Tuning a minibinder against a RimJ/RimL acetyltransferase

The target is a protein N-acetyltransferase of the RimJ/RimL family, from Actinomycetes. The site of interest is a patch of beta strands and neighboring loops, where charged side chains mingle with hydrophobic ones.

Target sequence: MVRVTTLVTTDRLVVRDWEPEDAAAALAVYGDARVARWLAPAAEPVPDAGAMRALLERWRAEQAREGGDLDRFVGRWALARREDGAVVGSLVLRTMPPHDEDLEIAWQVAPEHWGEGYATEGTAALARWAFAHSAAELFAVIRPGNEVSEHIARRLGMEWVGETEKYYDLALRVYRLRPSDLLADATADATAGRARPQRS

Starting binder, 80 residues: METFDEFLDALEERFEELEREGRLSPRQRERLEELRRLRGTPEGEEAFRAFLESPWWEFDEGDSPEVLMFFFVRFLERRR

Predicted complex (target, then binder):
Amino acid sequence: MVRVTTLVTTDRLVVRDWEPEDAAAALAVYGDARVARWLAPAAEPVPDAGAMRALLERWRAEQAREGGDLDRFVGRWALARREDGAVVGSLVLRTMPPHDEDLEIAWQVAPEHWGEGYATEGTAALARWAFAHSAAELFAVIRPGNEVSEHIARRLGMEWVGETEKYYDLALRVYRLRPSDLLADATADATAGRARPQRS
Amino acid sequence: METFDEFLDALEERFEELEREGRLSPRQRERLEELRRLRGTPEGEEAFRAFLESPWWEFDEGDSPEVLMFFFVRFLERRR
Repeated sequence: MVRVTTLVTTDRLVVRDWEPEDAAAALAVYGDARVARWLAPAAEPVPDAGAMRALLERWRAEQAREGGDLDRFVGRWALARREDGAVVGSLVLRTMPPHDEDLEIAWQVAPEHWGEGYATEGTAALARWAFAHSAAELFAVIRPGNEVSEHIARRLGMEWVGETEKYYDLALRVYRLRPSDLLADATADATAGRARPQRS
Repeated sequence: METFDEFLDALEERFEELEREGRLSPRQRERLEELRRLRGTPEGEEAFRAFLESPWWEFDEGDSPEVLMFFFVRFLERRR
């Protein structure tokens, strides 16, 4: 028996726990260099379905337990369409080293699903969930040159903070979102997030 | 940079760059204005020293002045 825990839903999407059976769909996200090149922390594309399944199991084992301040938010979720159940992407909440005092929100969408506004819609829903459960603020850290992700951050209402090298040993552009910053109609702005990433 | 006034000098210079590049946000302007009110005050220097000694934030040479400004203002807000 397989149980799937849904965290949130939107008009078109479900944010839910990953399952081992999602390995092929997850590989379409994390096995594609067009996605992997922008990841923080840096990662090589996942090479095959077996490796992807192992990674999904590891993430499942690492998800937060009860107790800690930020640990209760930590997780990785599949982003799936309500209409047909197709997994289109991945959402992440995690603490950022070295001090684990700041909560990061991250999004990845499979290249064949770019341009549909899924990242903006799903991320806005996850952010609302986090704020409804008393998260004070969320951060996104974006590789320089990833214009599509920076556009998504702006559409969410995130404030550009500046540049840093403090996270993941990478040069990153930092964005911050507070509950008051989140645009009430971020899903209505999802069409702006349909632009395909044009990164080399 | 060891003092608050030195930090502000670096921040002013950086803001001129951001302005020329069209990358300066209204919120960054507000934070700079808040910090300008503390220039040359014992209160500003004490707060900045406390911030740099804070166990919750490590700073390194790769952090831009505007990132440092952001976290310093957040530090001030949390002290209230």

Each mutant is built on and compared with the best design so far, called the baseline. All structures and binding effects here are computed, and would take experiments to confirm.

If we swap in G62N and D63T, does the binder hold onto the target any differently? Result: Yes, it is predicted to lose hold. These mutations remove a flexible glycine and a negative charge from the loop between binder helices 4 and 5. Neither design can be placed reliably on the target, so contacts offer no explanation.

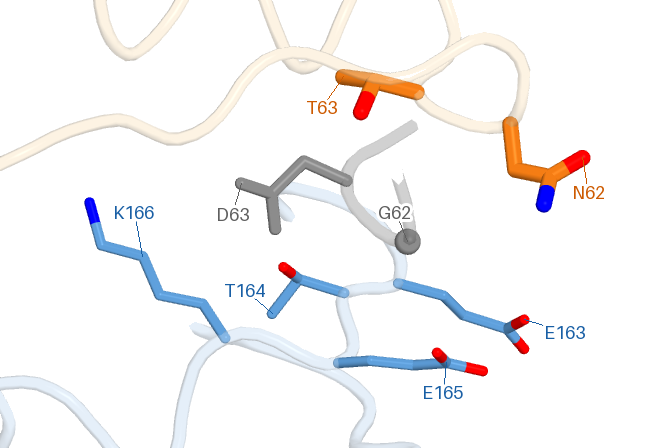
G62N and D63T near target E163, T164, E165 and K166, with old side chains gray, new ones orange and target residues blue. The close-ups each come from a single predicted structure, whose polar contacts are dashed; the discussion ignores those that don't recur across predictions.

Quick check on D63Q with R74K: gain, loss, or wash? Result: A predicted loss. The binder loop loses its acid at 63, while helix 5 keeps a positive charge at 74. The binding geometry stays uncertain, as does the cause.

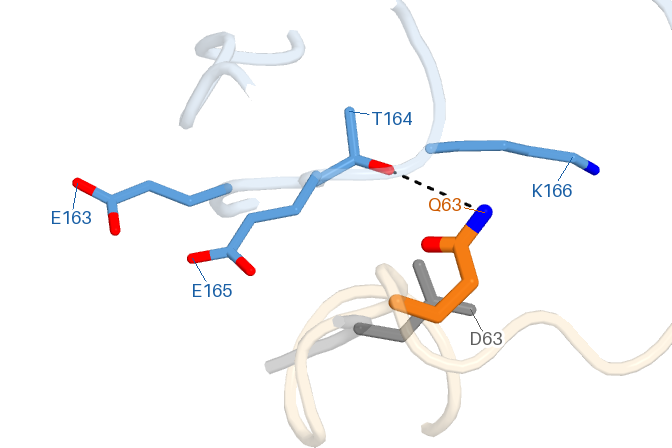
D63Q with target E163, T164, E165 and K166.

Is binding preserved with D63S and F70Y? Result: Yes, predicted binding is essentially preserved. This mutant does settle into a defined position. Binder S63 hydrogen bonds to target T164. On helix 5, Y70 rests against target F139, V161 and R176 and hydrogen bonds to E137, R176 and R178. These contacts bring no clear advantage, so the starting design remains the baseline.

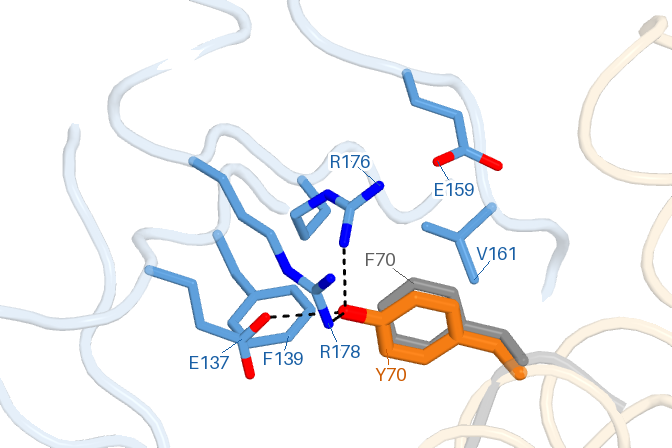
F70Y with target E137, F139, E159, V161, R176 and R178.

Does Q28W change the binder's hold? Result: Not really; the prediction is about the same. A bulky aromatic replaces a polar side chain on binder helix 2, with no dependable placement before or after. It is not kept.

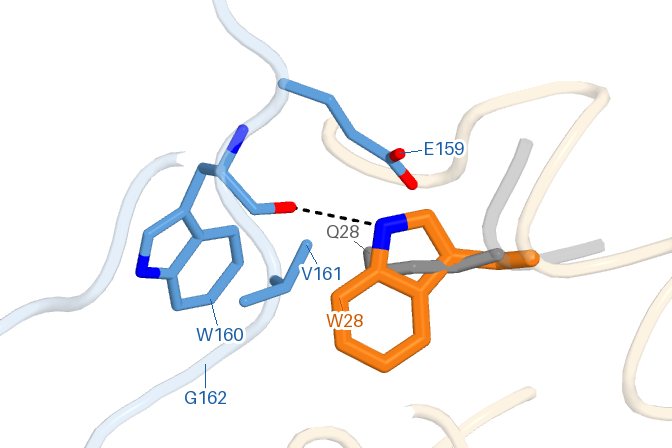
Q28W with target E159, W160, V161 and G162.

E58Y with R74L: gain, loss, or wash? Result: A computed loss. Binder helices 4 and 5 each trade a charge for a more hydrophobic side chain, but there is no trustworthy interface from which to read a reason.

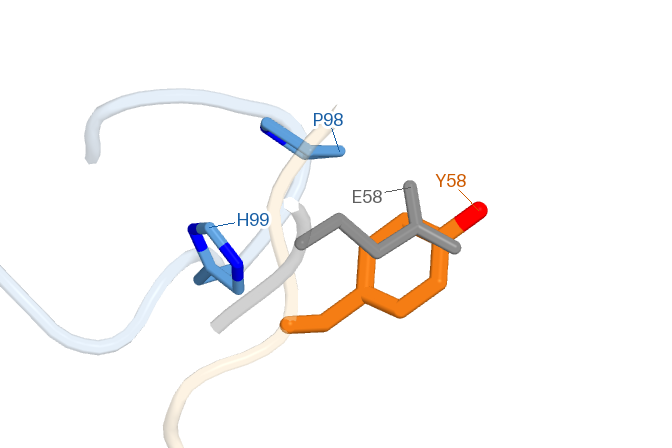
E58Y with target P98 and H99.

Does binding survive F70M and R74Y intact? Result: No, it is predicted to be reduced. Binder helix 5 gives up a ring at 70 and exchanges a charge for a ring at 74. Where the binder sits remains unresolved, and neither mutation can be singled out.

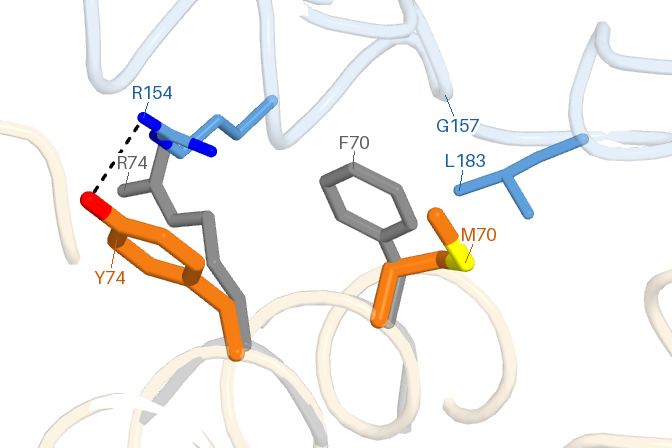
F70M and R74Y with target R154, G157 and L183, the old binder overlaid on the new pose.

With E66Q, does the binder hold on any differently? Result: Not really; the expected hold is much as before. Neutralizing this acid on binder helix 5 leaves the docking uncertain, and the baseline stands.

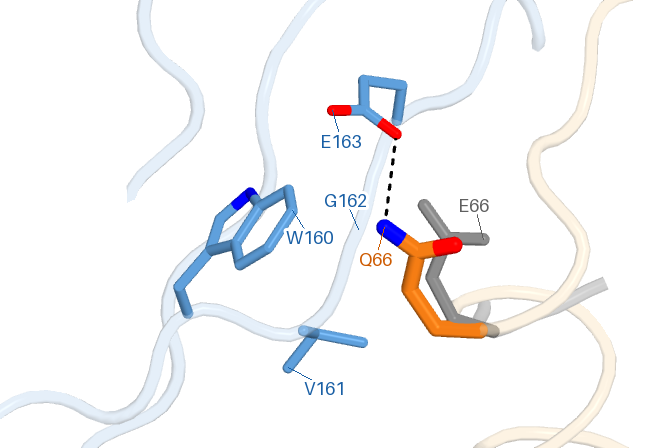
E66Q with target W160, V161, G162 and E163.

Is R31W with F70V a gain, a loss, or a wash? Result: A predicted loss. Binder helix 2 acquires a large ring while helix 5 loses one. With no reliable contacts, the cause stays open.

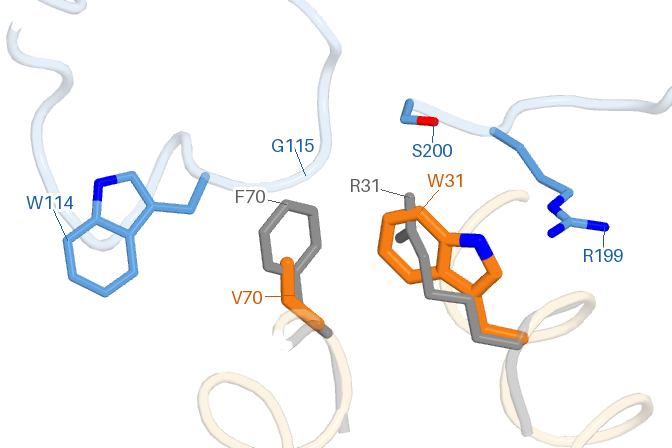
R31W and F70V with target W114, G115, R199 and S200, the old binder overlaid on the new pose.

Is binding preserved in the R23M mutant? Result: No, modelled binding is reduced. Methionine removes a positive charge from a binder loop, but the complex is too uncertain to show why that matters. The baseline is still the starting design.

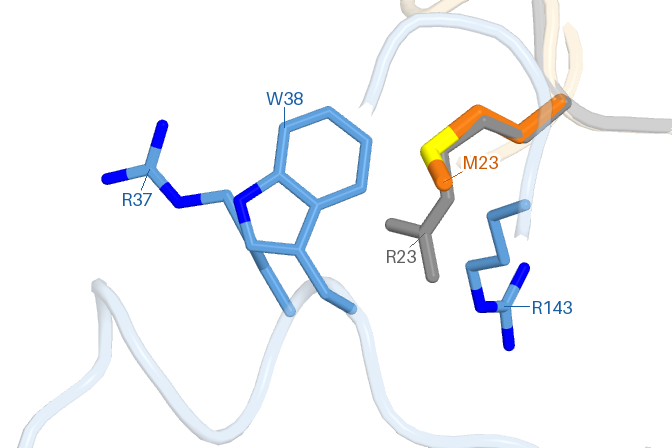
R23M with target R37, W38 and R143, the old binder overlaid on the new pose.

If we swap in R31Y, does the hold change? Result: Yes, the binder is predicted to hold on far better. It now has a well-defined position, with Y31 on helix 2 lying against target E159 and hydrogen bonding to both E159 and R176. Tyrosine plausibly suits this mixed-charge pair because its hydroxyl can donate and accept hydrogen bonds, whereas arginine could be repelled by target R176. The tryptophan tried earlier lacks that hydroxyl, though it came with a second mutation. R31Y joins the baseline.

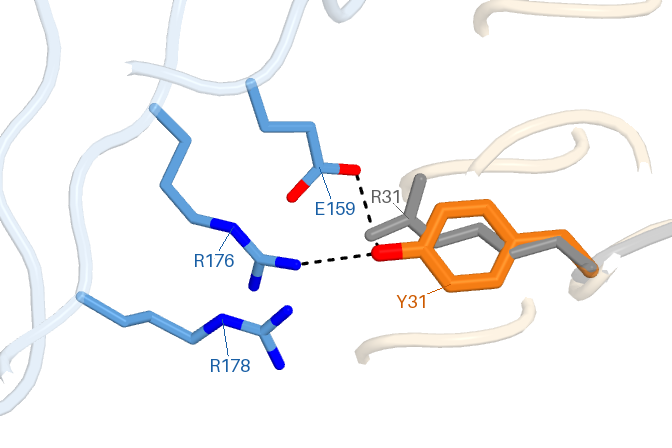
R31Y with target E159, R176 and R178.

Quick check on F70N: gain, loss, or wash? Result: A large predicted loss. In the baseline, binder F70 nestles against target F139, E159, V161 and R176. With asparagine there, the binder no longer docks convincingly. A small polar amide probably cannot replace the ring's cover over this partly hydrophobic strand surface. F70 stays.

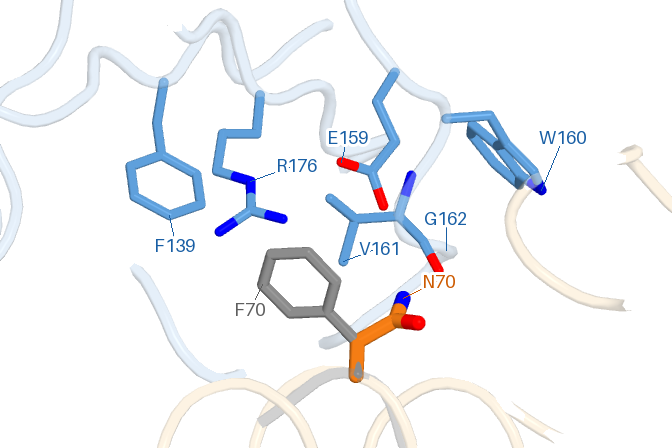
F70N overlaid on the earlier design's pose, with target F139, E159, V161 and R176 among the residues drawn.

Is binding preserved with D63S and E77L? Result: No, it is predicted to fall sharply. Binder S63 keeps the hydrogen bond that D63 makes to target T164. On helix 5, E77 only grazes target R178, and L77 has no consistent partner.

Elsewhere, packing is lost between binder Y31 and target E159, and between binder V67 and target T164. Binder R23 gains a salt bridge to target E163, binder E58 and G62 gain backbone hydrogen bonds to target K166 and E165 respectively, and binder D60 no longer crowds the like-charged target E165. These mixed changes do not readily explain so large a drop. Losing the acid near target R178 may matter, but E77L is not tested alone. The pair is discarded.

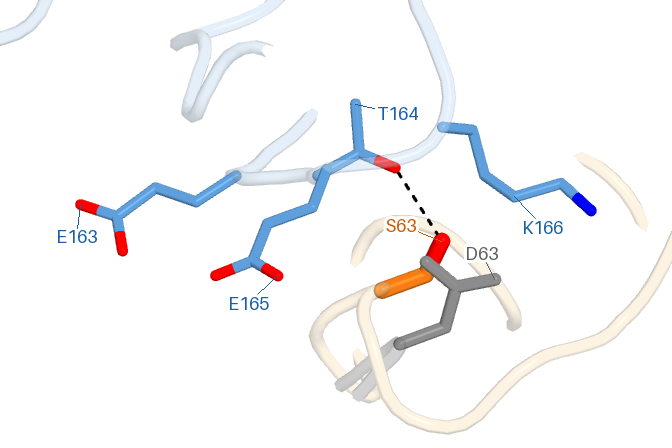
D63S with target E163, T164, E165 and K166.

Do D60Y and D63S change how the binder holds on? Result: Yes, it is expected to hold on better. In the baseline, D60 on binder helix 4 sits near target E165, acid beside acid. Y60 instead leans on target P98, K166 and Y167 and hydrogen bonds to Y167, while binder S63 retains the bond to target T164.

Binder P55, W56 and F59 also pick up packing against target H99, P98 and P97, respectively. In exchange, binder W56 loses a backbone hydrogen bond to target H99, and binder W57 and V67 come away from target K166 and T164. Replacing repulsion with aromatic packing is a likely reason for the gain, although the two mutations are not separated. Both are carried forward.

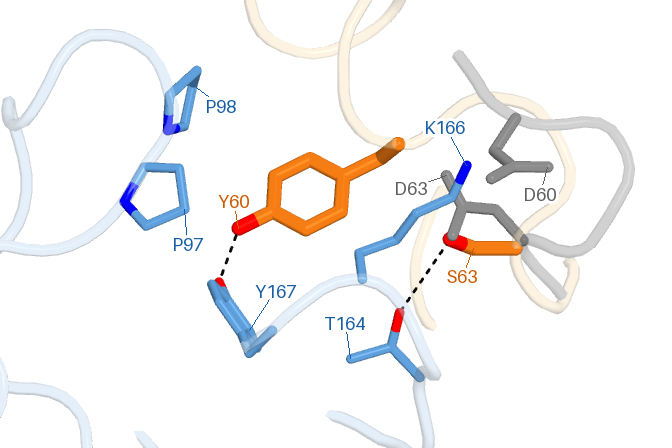
D60Y and D63S with target P97, P98, T164, K166 and Y167, the old binder overlaid on the new pose.

W57F: gain, loss, or wash? Result: A predicted wash. In this baseline, neither ring at this position on binder helix 4 makes lasting contact with the target, which may be why its size matters little. The baseline is unchanged.

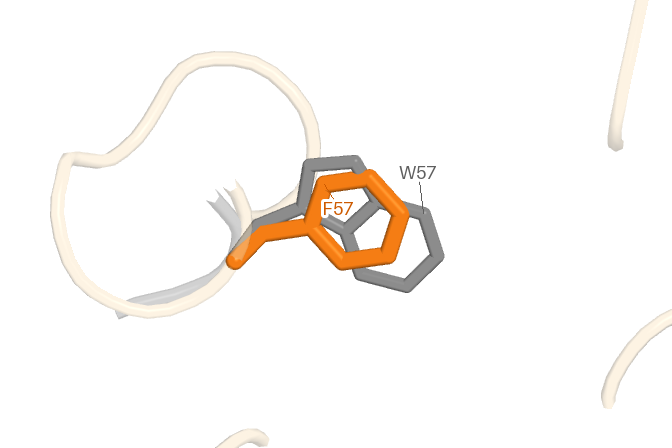
W57F, with no target residue near enough to draw.

Is binding preserved when P55K and W57F come together? Result: Preserved and, by prediction, greatly improved. On binder helix 4, K55 keeps proline's contact with target H99 and adds a salt bridge to target E101. Binder F57 still has no steady partner. Target D102 gains packing from binder W56 and a salt bridge from binder R78, and binder R23 is no longer close to the like-charged target R173.

Since W57F alone changes little, P55K probably drives the gain. Lysine can reach the acid, and removing proline may also let the helix sit more comfortably. Both mutations enter the baseline.

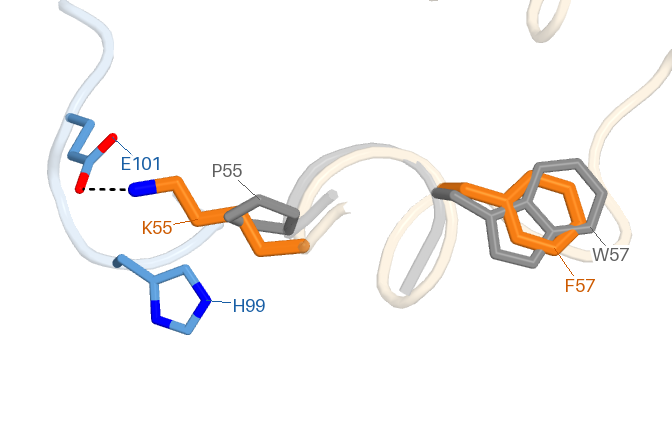
P55K and W57F with target H99 and E101.

If we swap in E61R and R74Y, is the hold any different? Result: Yes, it is predicted to be far weaker. In the baseline, binder loop residue E61 makes a backbone hydrogen bond with target K166, and R74 on helix 5 forms salt bridges with target D102 and E137. The mutant has no reliable placement. Tyrosine cannot supply those salt bridges, and arginine at 61 may be repelled by target K166, so either mutation could contribute. Neither is kept.

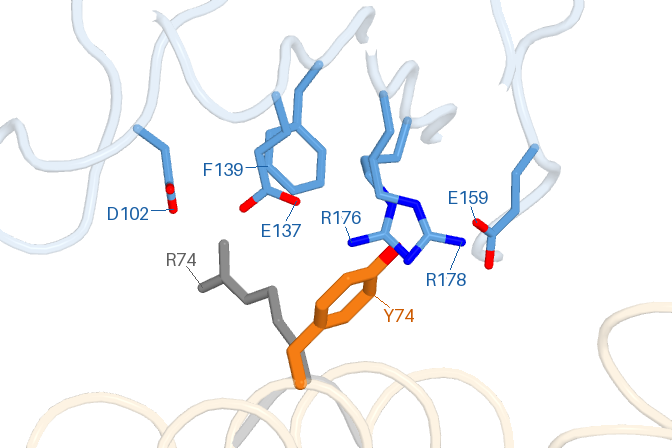
R74Y overlaid on the earlier design's pose, with target D102, E137, F139, E159, R176 and R178.

The best design overall carries R31Y, P55K, W57F, D60Y and D63S. It has a confidently modelled interface and is predicted to bind far better than the start.

Final sequence: METFDEFLDALEERFEELEREGRLSPRQREYLEELRRLRGTPEGEEAFRAFLESKWFEFYEGSSPEVLMFFFVRFLERRR

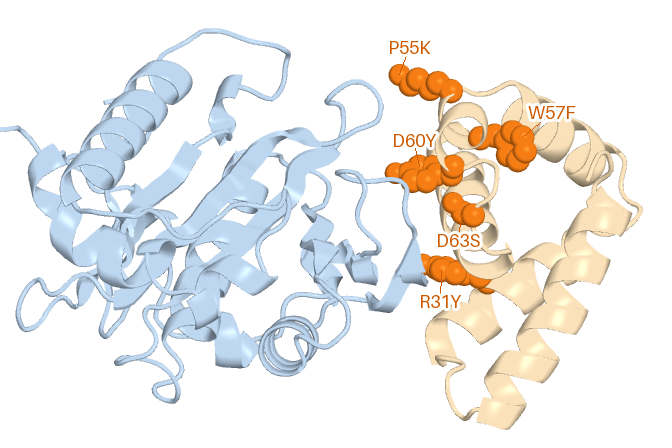
The whole final complex, with the target pale blue, the binder pale orange and side chains that differ from the start as orange spheres.

So what does this target want? Over its strands, the predictions favor aromatic side chains: a tyrosine at binder position 31 to hydrogen bond with target E159 and R176, and a ring at binder 70 to cover target F139 and V161, with binder F71 alongside. Against the target loops bearing P97, P98, K166 and Y167, they favor the binder's aromatic cluster of W56, F59 and Y60. At binder 63, either serine or aspartate can hydrogen bond to target T164, while binder 57 accepts either ring tried.

Around those rings, the predictions favor complementary charges: binder K55 for target E101, binder R74 and R78 for target D102 and E137, and binder E77 for target R178. They argue most directly against arginine at binder 31 and a small polar residue at 70. More tentatively, because the evidence comes from paired mutations, they suggest avoiding an acid at binder 60, a positive charge at 61, and any loss of the arginine at 74 or the acid at 77.